Researcher: The target is Topoisomerase I damage affected protein 2 from Wallemia, possibly just one domain of it. The site spans several strands, nearby loops and a helical flank.

Target sequence: MEEAQQENETINAREKFDVEKLRPIMRRVLNAELTNASYEDLDKESTTRIAHKIKQAMLELSPSDYKYIVLVNASKNNNQGGRVDASMHWEMDADTFVQDIYQSDLLICSSIAFAIRL

Starting minibinder: MRRRRYRLDGVEIEEVEDEDGNITEITLYVPRREDDKDRRLVIIKINIIVPKGKQPDSIVVNLVVQ

Predicted starting complex, target first:
Amino acid sequence: MEEAQQENETINAREKFDVEKLRPIMRRVLNAELTNASYEDLDKESTTRIAHKIKQAMLELSPSDYKYIVLVNASKNNNQGGRVDASMHWEMDADTFVQDIYQSDLLICSSIAFAIRL
Amino acid sequence: MRRRRYRLDGVEIEEVEDEDGNITEITLYVPRREDDKDRRLVIIKINIIVPKGKQPDSIVVNLVVQ
Repeated sequence: MEEAQQENETINAREKFDVEKLRPIMRRVLNAELTNASYEDLDKESTTRIAHKIKQAMLELSPSDYKYIVLVNASKNNNQGGRVDASMHWEMDADTFVQDIYQSDLLICSSIAFAIRL
Repeated sequence: MRRRRYRLDGVEIEEVEDEDGNITEITLYVPRREDDKDRRLVIIKINIIVPKGKQPDSIVVNLVVQ
């Protein structure tokens, strides 16, 4: 009992997705895709490409331990201050997410990446 | 207000649109494994708060199962 409990606690403590490695990658993807873009230059393929690049980066960081979900939302920037909120019923010691928001004078783009332990 | 329900790679998705056609809420029901007989679902609810008169470009939900 004690040894099995200790193994489970150790596995959970070591096995979280490395959000600190993903964070700068997300920022780089958003900057590369959106710098100098206007909202009218965006289409569904643009937000899909951003989401796929973030997902691919997550797979490269951990190819087999997680299910990944990436959500990308973009809008014109009229100084409206919109936001994206998430609430979860999940396992906090196993599951995590990273959110970043790109904002220029022309557009706002929010990205949320979820890593759900298998 | 309008609701849509669909599935993507084993994830069930519910979207809510306001009267202007903007998606304001997405709920994801995510199974960890399809053969898990305890069926512990992950539920993620995403609220998109868009000031009046703004149209979001798109919302992309991408799922990879590894």

How do they meet?

Modeller: All structures and binding changes here are computational predictions, not observations. The binder's fourth strand pairs backbone to backbone with target R83 through H89, while binder V42, I44, I46 and I48 rest on largely hydrophobic surface.

Researcher: The start is our running best. What if the binder takes V to W at position 42, I to Y at 48, V to G at 60 and L to M at 63?

Modeller: That variant ranks worse. W42 trades target W90 for E91, and binder R32 loses its salt bridge to target D95. The large ring may crowd this corner, outweighing contacts gained elsewhere.

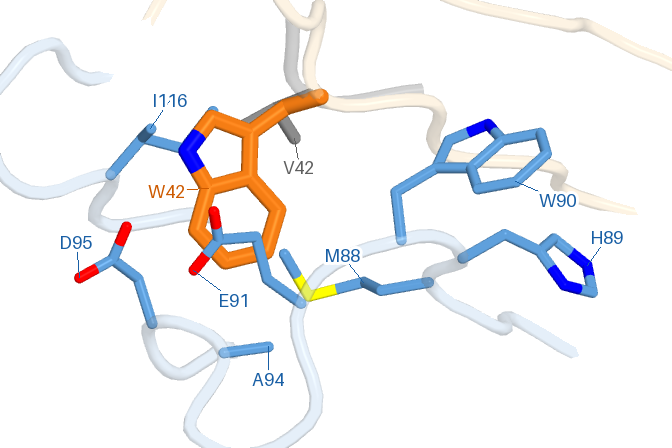
V to W at position 42 near target W90, E91 and I116, with the old side chain gray, the new orange and target residues blue. In every panel, a dashed line is a polar contact in that particular model; the text goes by what most predictions agree on, which may be fewer bonds.

Researcher: And I to M at position 26, V to I at 42, K to R at 54 and Q to M at 66?

Modeller: It also ranks worse. M26 settles against target L71, M66 pairs with target Y68, and I42 keeps valine's partners. However, R54 leaves target Q80, and binder R40 loses its salt bridge to target E91, which may cost more.

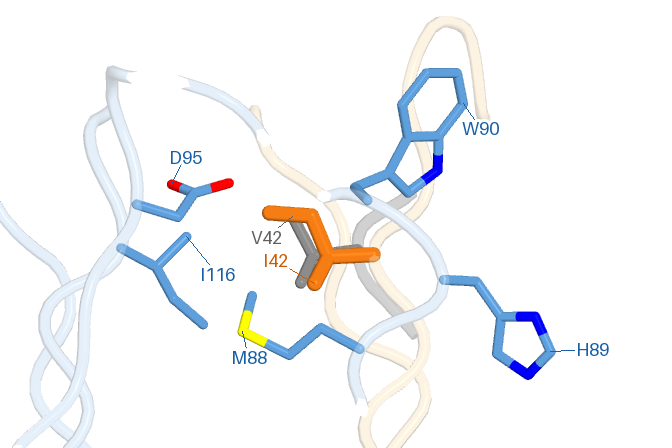
V to I at position 42, beside target W90 and I116.

Researcher: What about K to F at position 45, I to R at 46, Q to N at 55 and V to A at 60?

Modeller: Far worse, with no reliable placement of the binder. I46 lies against target L71 and F114, so burying a charge there is a plausible cause.

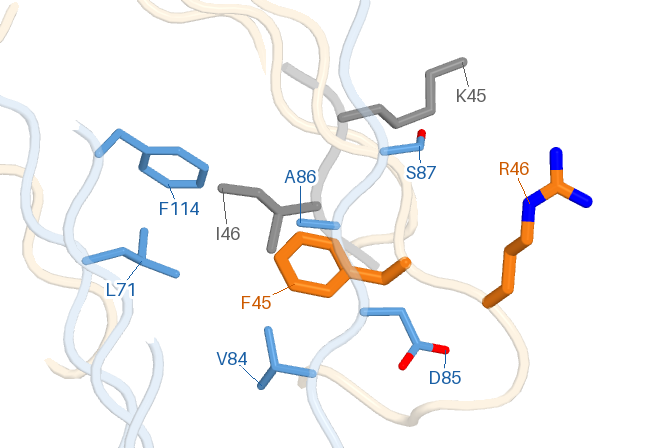
I to R at position 46 and K to F at 45, overlaid on the earlier pose near target L71, S87 and F114.

Researcher: I to V at position 26, V to F at 30, N to T at 47 and N to Y at 62?

Modeller: This ranks far worse too, and its docking is uncertain. V30 normally nestles among target K67, I69 and I116, while N62 skirts target V70. Either new ring might fit poorly.

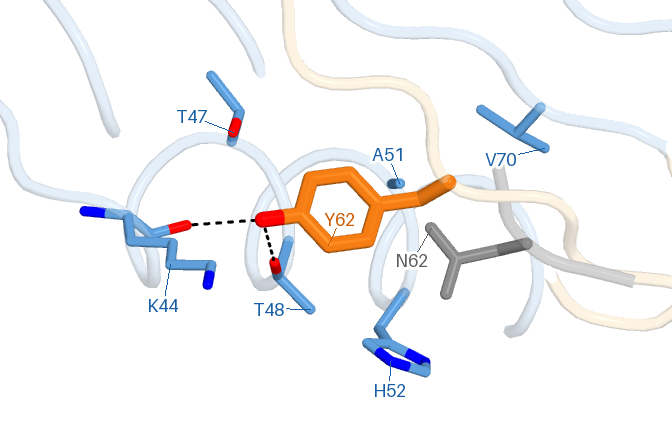
N to Y at position 62, near target T47, T48 and V70.

Researcher: How does V to Y at position 42 fare with P to Y at 56?

Modeller: The pair ranks worse. Y42 keeps target W90 and I116 and adds a hydrogen bond to D95, while Y56 finds no lasting partner. These contacts don't explain the decline.

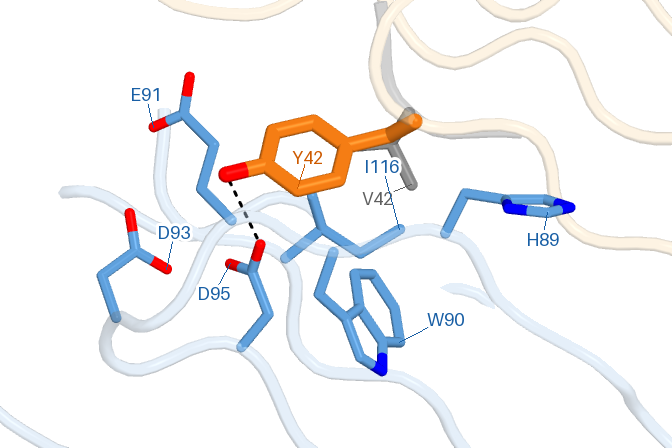
V to Y at position 42, among target W90, D95 and I116.

Researcher: R to Y at position 32, with V to Y at 64?

Modeller: Worse than the running best. Y32 touches target L118, giving up arginine's bonds to target D95 and R117. Y64 stays against target K55 and gains backbone pairing with V70, apparently without compensating.

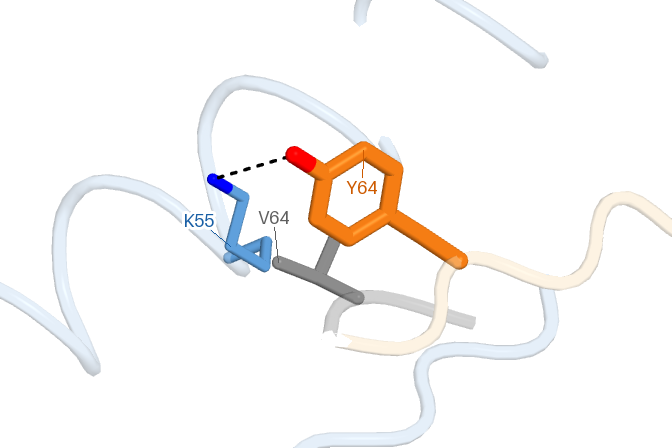
V to Y at position 64 beside target K55, with the old binder overlaid on the new pose.

Researcher: Take L to I at position 28, I to A at 44, P to V at 51 and D to H at 57.

Modeller: The ranking is far worse. I28 retains target I69, but A44 loses target M88, keeping only F114, and V51 merely grazes target Q80. Alanine probably leaves a hydrophobic gap, though its effect isn't isolated.

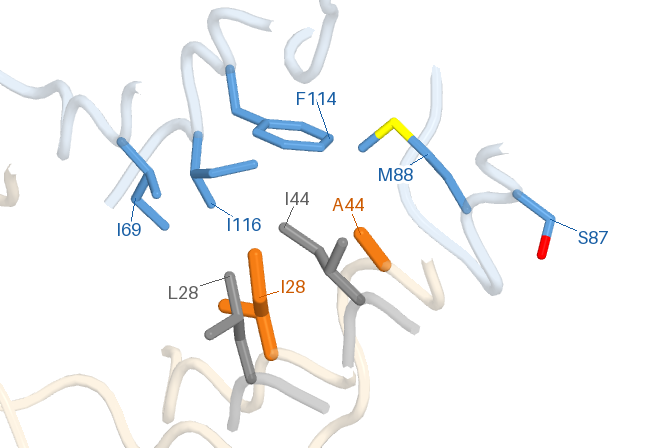
I to A at position 44 and L to I at 28, with target I69, M88 and F114.

Researcher: I to W at position 43 and K to Y at 45?

Modeller: They rank about level, so neither is kept. The rings lean on target H89 and S87, and backbone pairing survives, as it needs no particular side chain. Binder R40 loses its salt bridge.

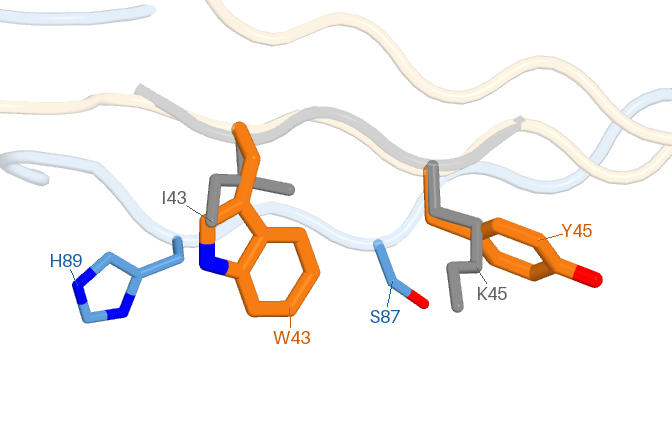
I to W at position 43 and K to Y at 45, beside target H89 and S87.

Researcher: What of P to S at position 31, N to H at 47, K to I at 54 and V to Y at 60?

Modeller: The rank is essentially unchanged. S31 and H47 preserve backbone bonds to target K67 and D85. I54 moves from target Q80 to S75 and K76, and Y60 remains only loosely in touch.

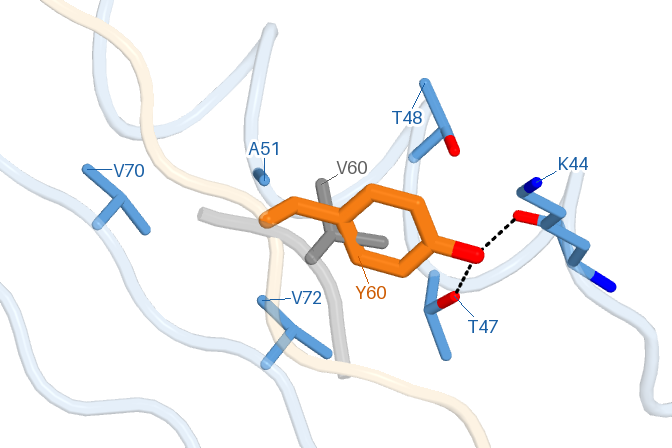
V to Y at position 60, near target K44, T47 and V72.

Researcher: N to V at position 47, I to D at 49, K to S at 54 and I to W at 59?

Modeller: That ranks worse. Backbone pairing at 47 and 49 holds and W59 meets target N73, but S54 lets go of target Q80, a possible contributor.

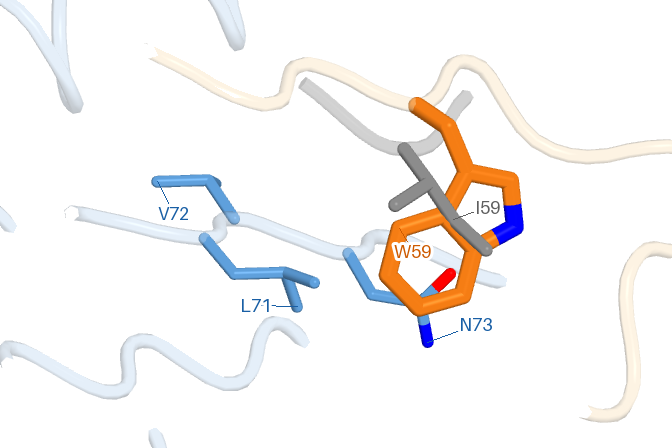
I to W at position 59, alongside target L71, V72 and N73.

Researcher: And K to E at position 54 with V to W at 65?

Modeller: Worse again. W65 gains contact with target I69, whereas E54 only brushes target N78 and Q80. Loosening that loop contact may matter.

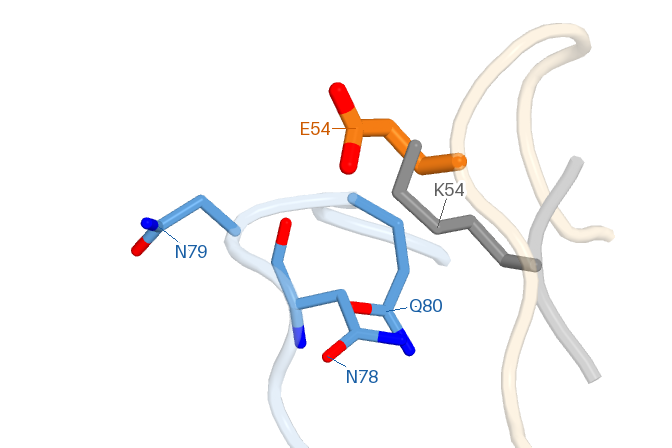
K to E at position 54 near target N78 and Q80, with the old binder overlaid on the new pose.

Researcher: Consider R to K at position 40, V to T at 42, I to N at 59 and N to M at 62.

Modeller: It ranks about the same. N59 hydrogen-bonds to target N73, and flexible M62 lies against target T47 and T48 while pairing with V72. K40 loses the salt bridge to target E91, so gains and losses may cancel.

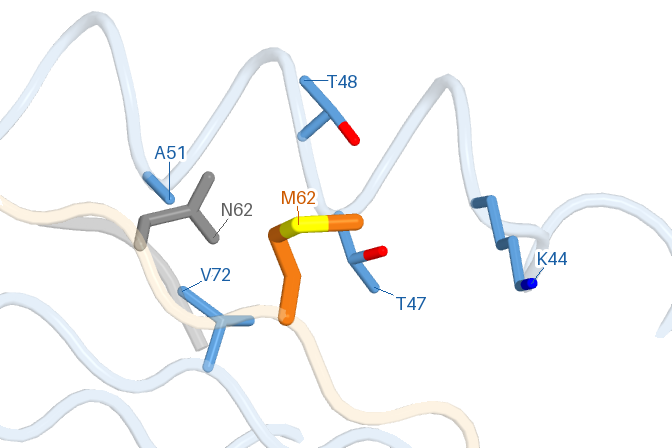
N to M at position 62 near target T47, T48 and V72, with the old binder overlaid on the new pose.

Researcher: I to V at position 23, V to I at 30, I to V at 49 and N to P at 62?

Modeller: No real change in rank. I30 keeps only target I69, and V49 still pairs with target R83. Positions 23 and 62 have little contact before or after, perhaps why even proline is tolerated.

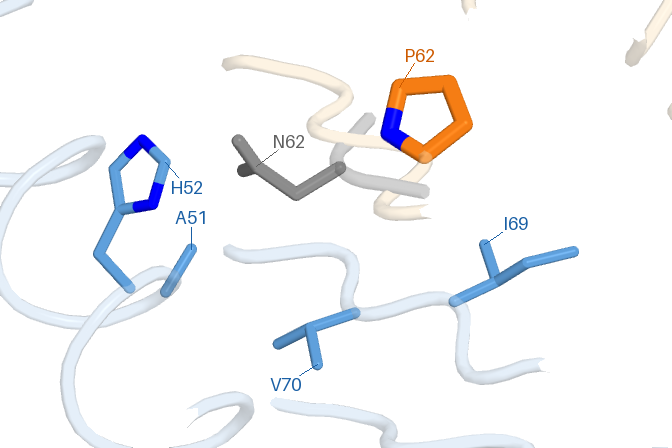
N to P at position 62, near target I69 and V70.

Researcher: K to V at position 54 and Q to L at 66?

Modeller: This variant ranks worse. Position 54 loses target Q80 and position 66 loses target L59. Neither finds another steady partner, so the added hydrophobic surface seems wasted.

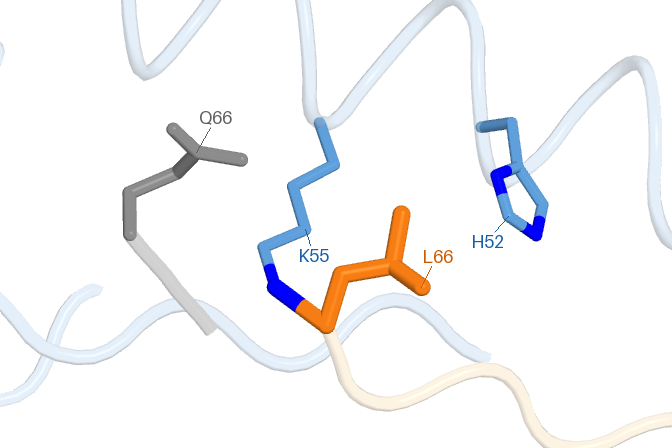
Q to L at position 66 near target H52 and K55, with the old binder overlaid on the new pose.

Researcher: What happens with R to N at position 32, I to R at 46, N to R at 47 and I to Q at 48?

Modeller: It ranks far worse, and the binder shifts. N32 disengages, R46 leaves target L71 and F114, Q48 leaves target V84, and pairing with target H89 breaks. Charged and polar groups likely suit this hydrophobic patch poorly.

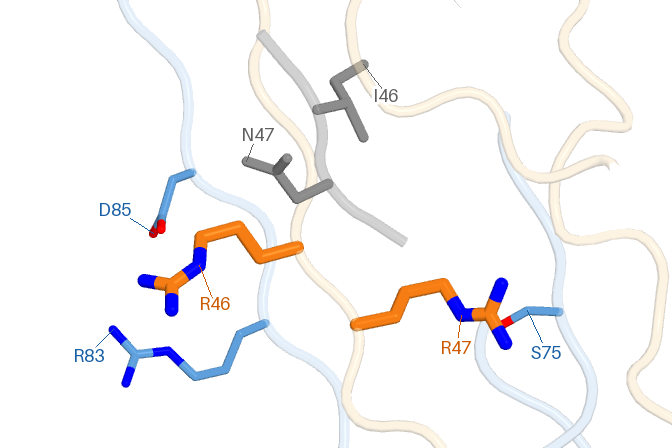
I to R at position 46 and N to R at 47 near target R83 and D85, with the old binder overlaid on the new pose.

Researcher: I to Y at position 44 together with N to Y at 62?

Modeller: Far worse, and no dependable arrangement emerges. Y44 may be too large for isoleucine's place against target M88 and F114. Y62 also appears in an earlier variant with uncertain docking, so either could be responsible.

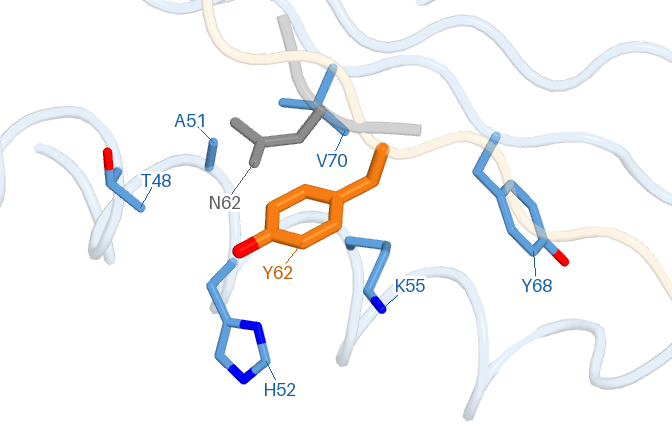
N to Y at position 62, near target A51, H52 and V70.

Researcher: How about R to Y at position 32, V to A at 42, V to S at 60 and V to T at 61?

Modeller: That ranks better and becomes the running best. Y32 hydrogen-bonds to target D95 and the backbone of E91, and rests on I116. A42 keeps target I116 but releases W90. Since Y32 sits differently in the earlier variant with V42, alanine may make room for the ring.

On the fifth strand, two lightly touching valines give way to small hydroxyl-bearing residues, suited to polar neighbours. S60 hydrogen-bonds to target T47 and, through its backbone, to Y39 and A74. T61 bonds to target N73 and contacts L71. Binder D9 also gains a salt bridge to target K67. No single replacement can take the credit.

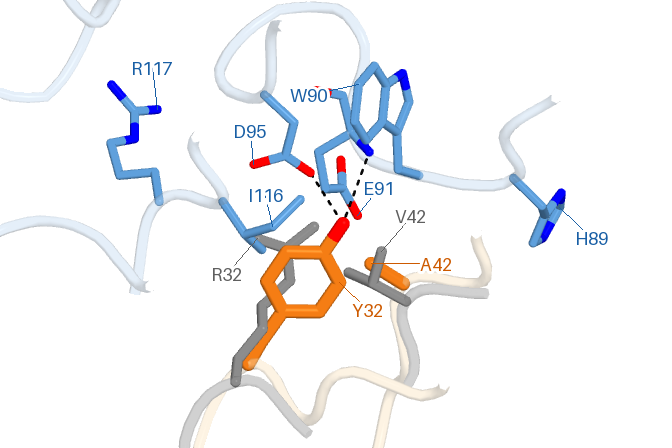
R to Y at position 32 and V to A at 42, among target W90, E91, D95 and I116.

Researcher: On that background, I to E at position 49 and S to D at 58?

Modeller: The pair ranks better, and both carry forward. E49 keeps isoleucine's backbone pairing and contact with target R83, while D58 loses serine's backbone bond to target Y39. Glutamate might complement the arginine's charge, but no salt bridge is predicted, and aspartate there appears in a worse variant. The contacts leave this gain unexplained.

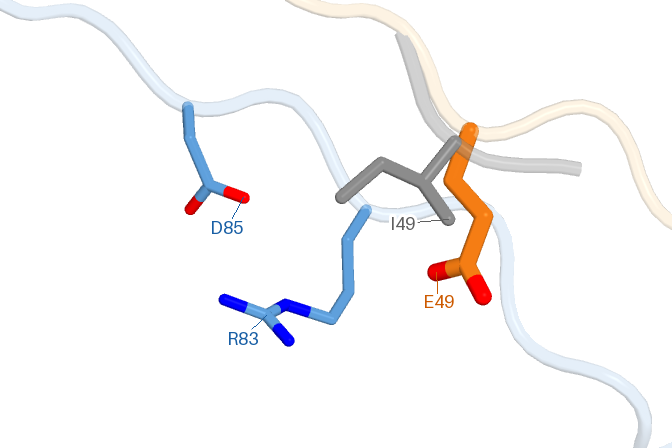
I to E at position 49, beside target R83 and D85.

Researcher: Then I to T at position 44 and V to R at 64?

Modeller: Against the new running best, it ranks far worse. Smaller, more polar T44 loses target W90, which I44 now reaches. R64 loses valine's snug fit against target H52 and K55 and puts a positive charge near that lysine. Both plausibly hurt.

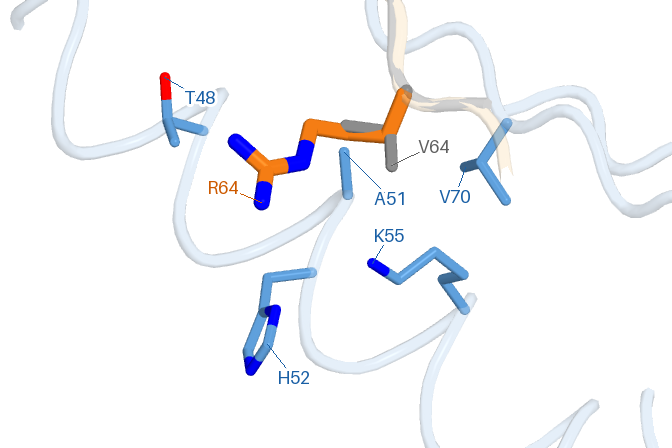
V to R at position 64, near target A51, H52 and K55.

Researcher: Which design is best overall?

Modeller: The one carrying Y32, A42, E49, D58, S60 and T61. It ranks far better than the start, with a confidently predicted interface.

Final sequence: MRRRRYRLDGVEIEEVEDEDGNITEITLYVPYREDDKDRRLAIIKINIEVPKGKQPDDISTNLVVQ

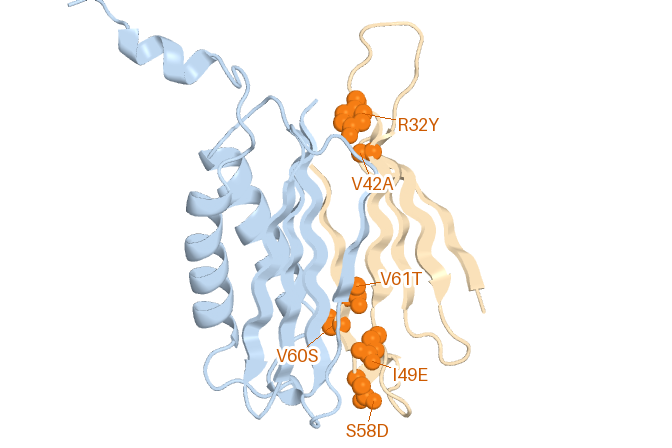
The final complex, with the target pale blue, the binder pale orange and side chains that differ from the start as orange spheres.

Researcher: So what does this target want from a binder?

Modeller: The predictions favor backbone pairing on both sides: the binder's fourth strand along target R83 to H89, and its fifth along target Y68 to A74. Between them, they favor medium-sized hydrophobic residues, with binder I44, I46 and I48 covering target M88, F114, L71 and V84.

Around that core, the favored binder combines tyrosine at 32 with a small residue at 42, hydroxyls at 60 and 61, and acids at 49 and 58, and keeps valine at 64 against the target's helix. Binder positions 43, 45 and 47 bond through the backbone and seem more permissive.

The predictions argue against extra bulk at binder position 42, shrinking or enlarging I44, arginine at 46 or 64, and tyrosine at 62. Each preference is an inference from replacements made in groups.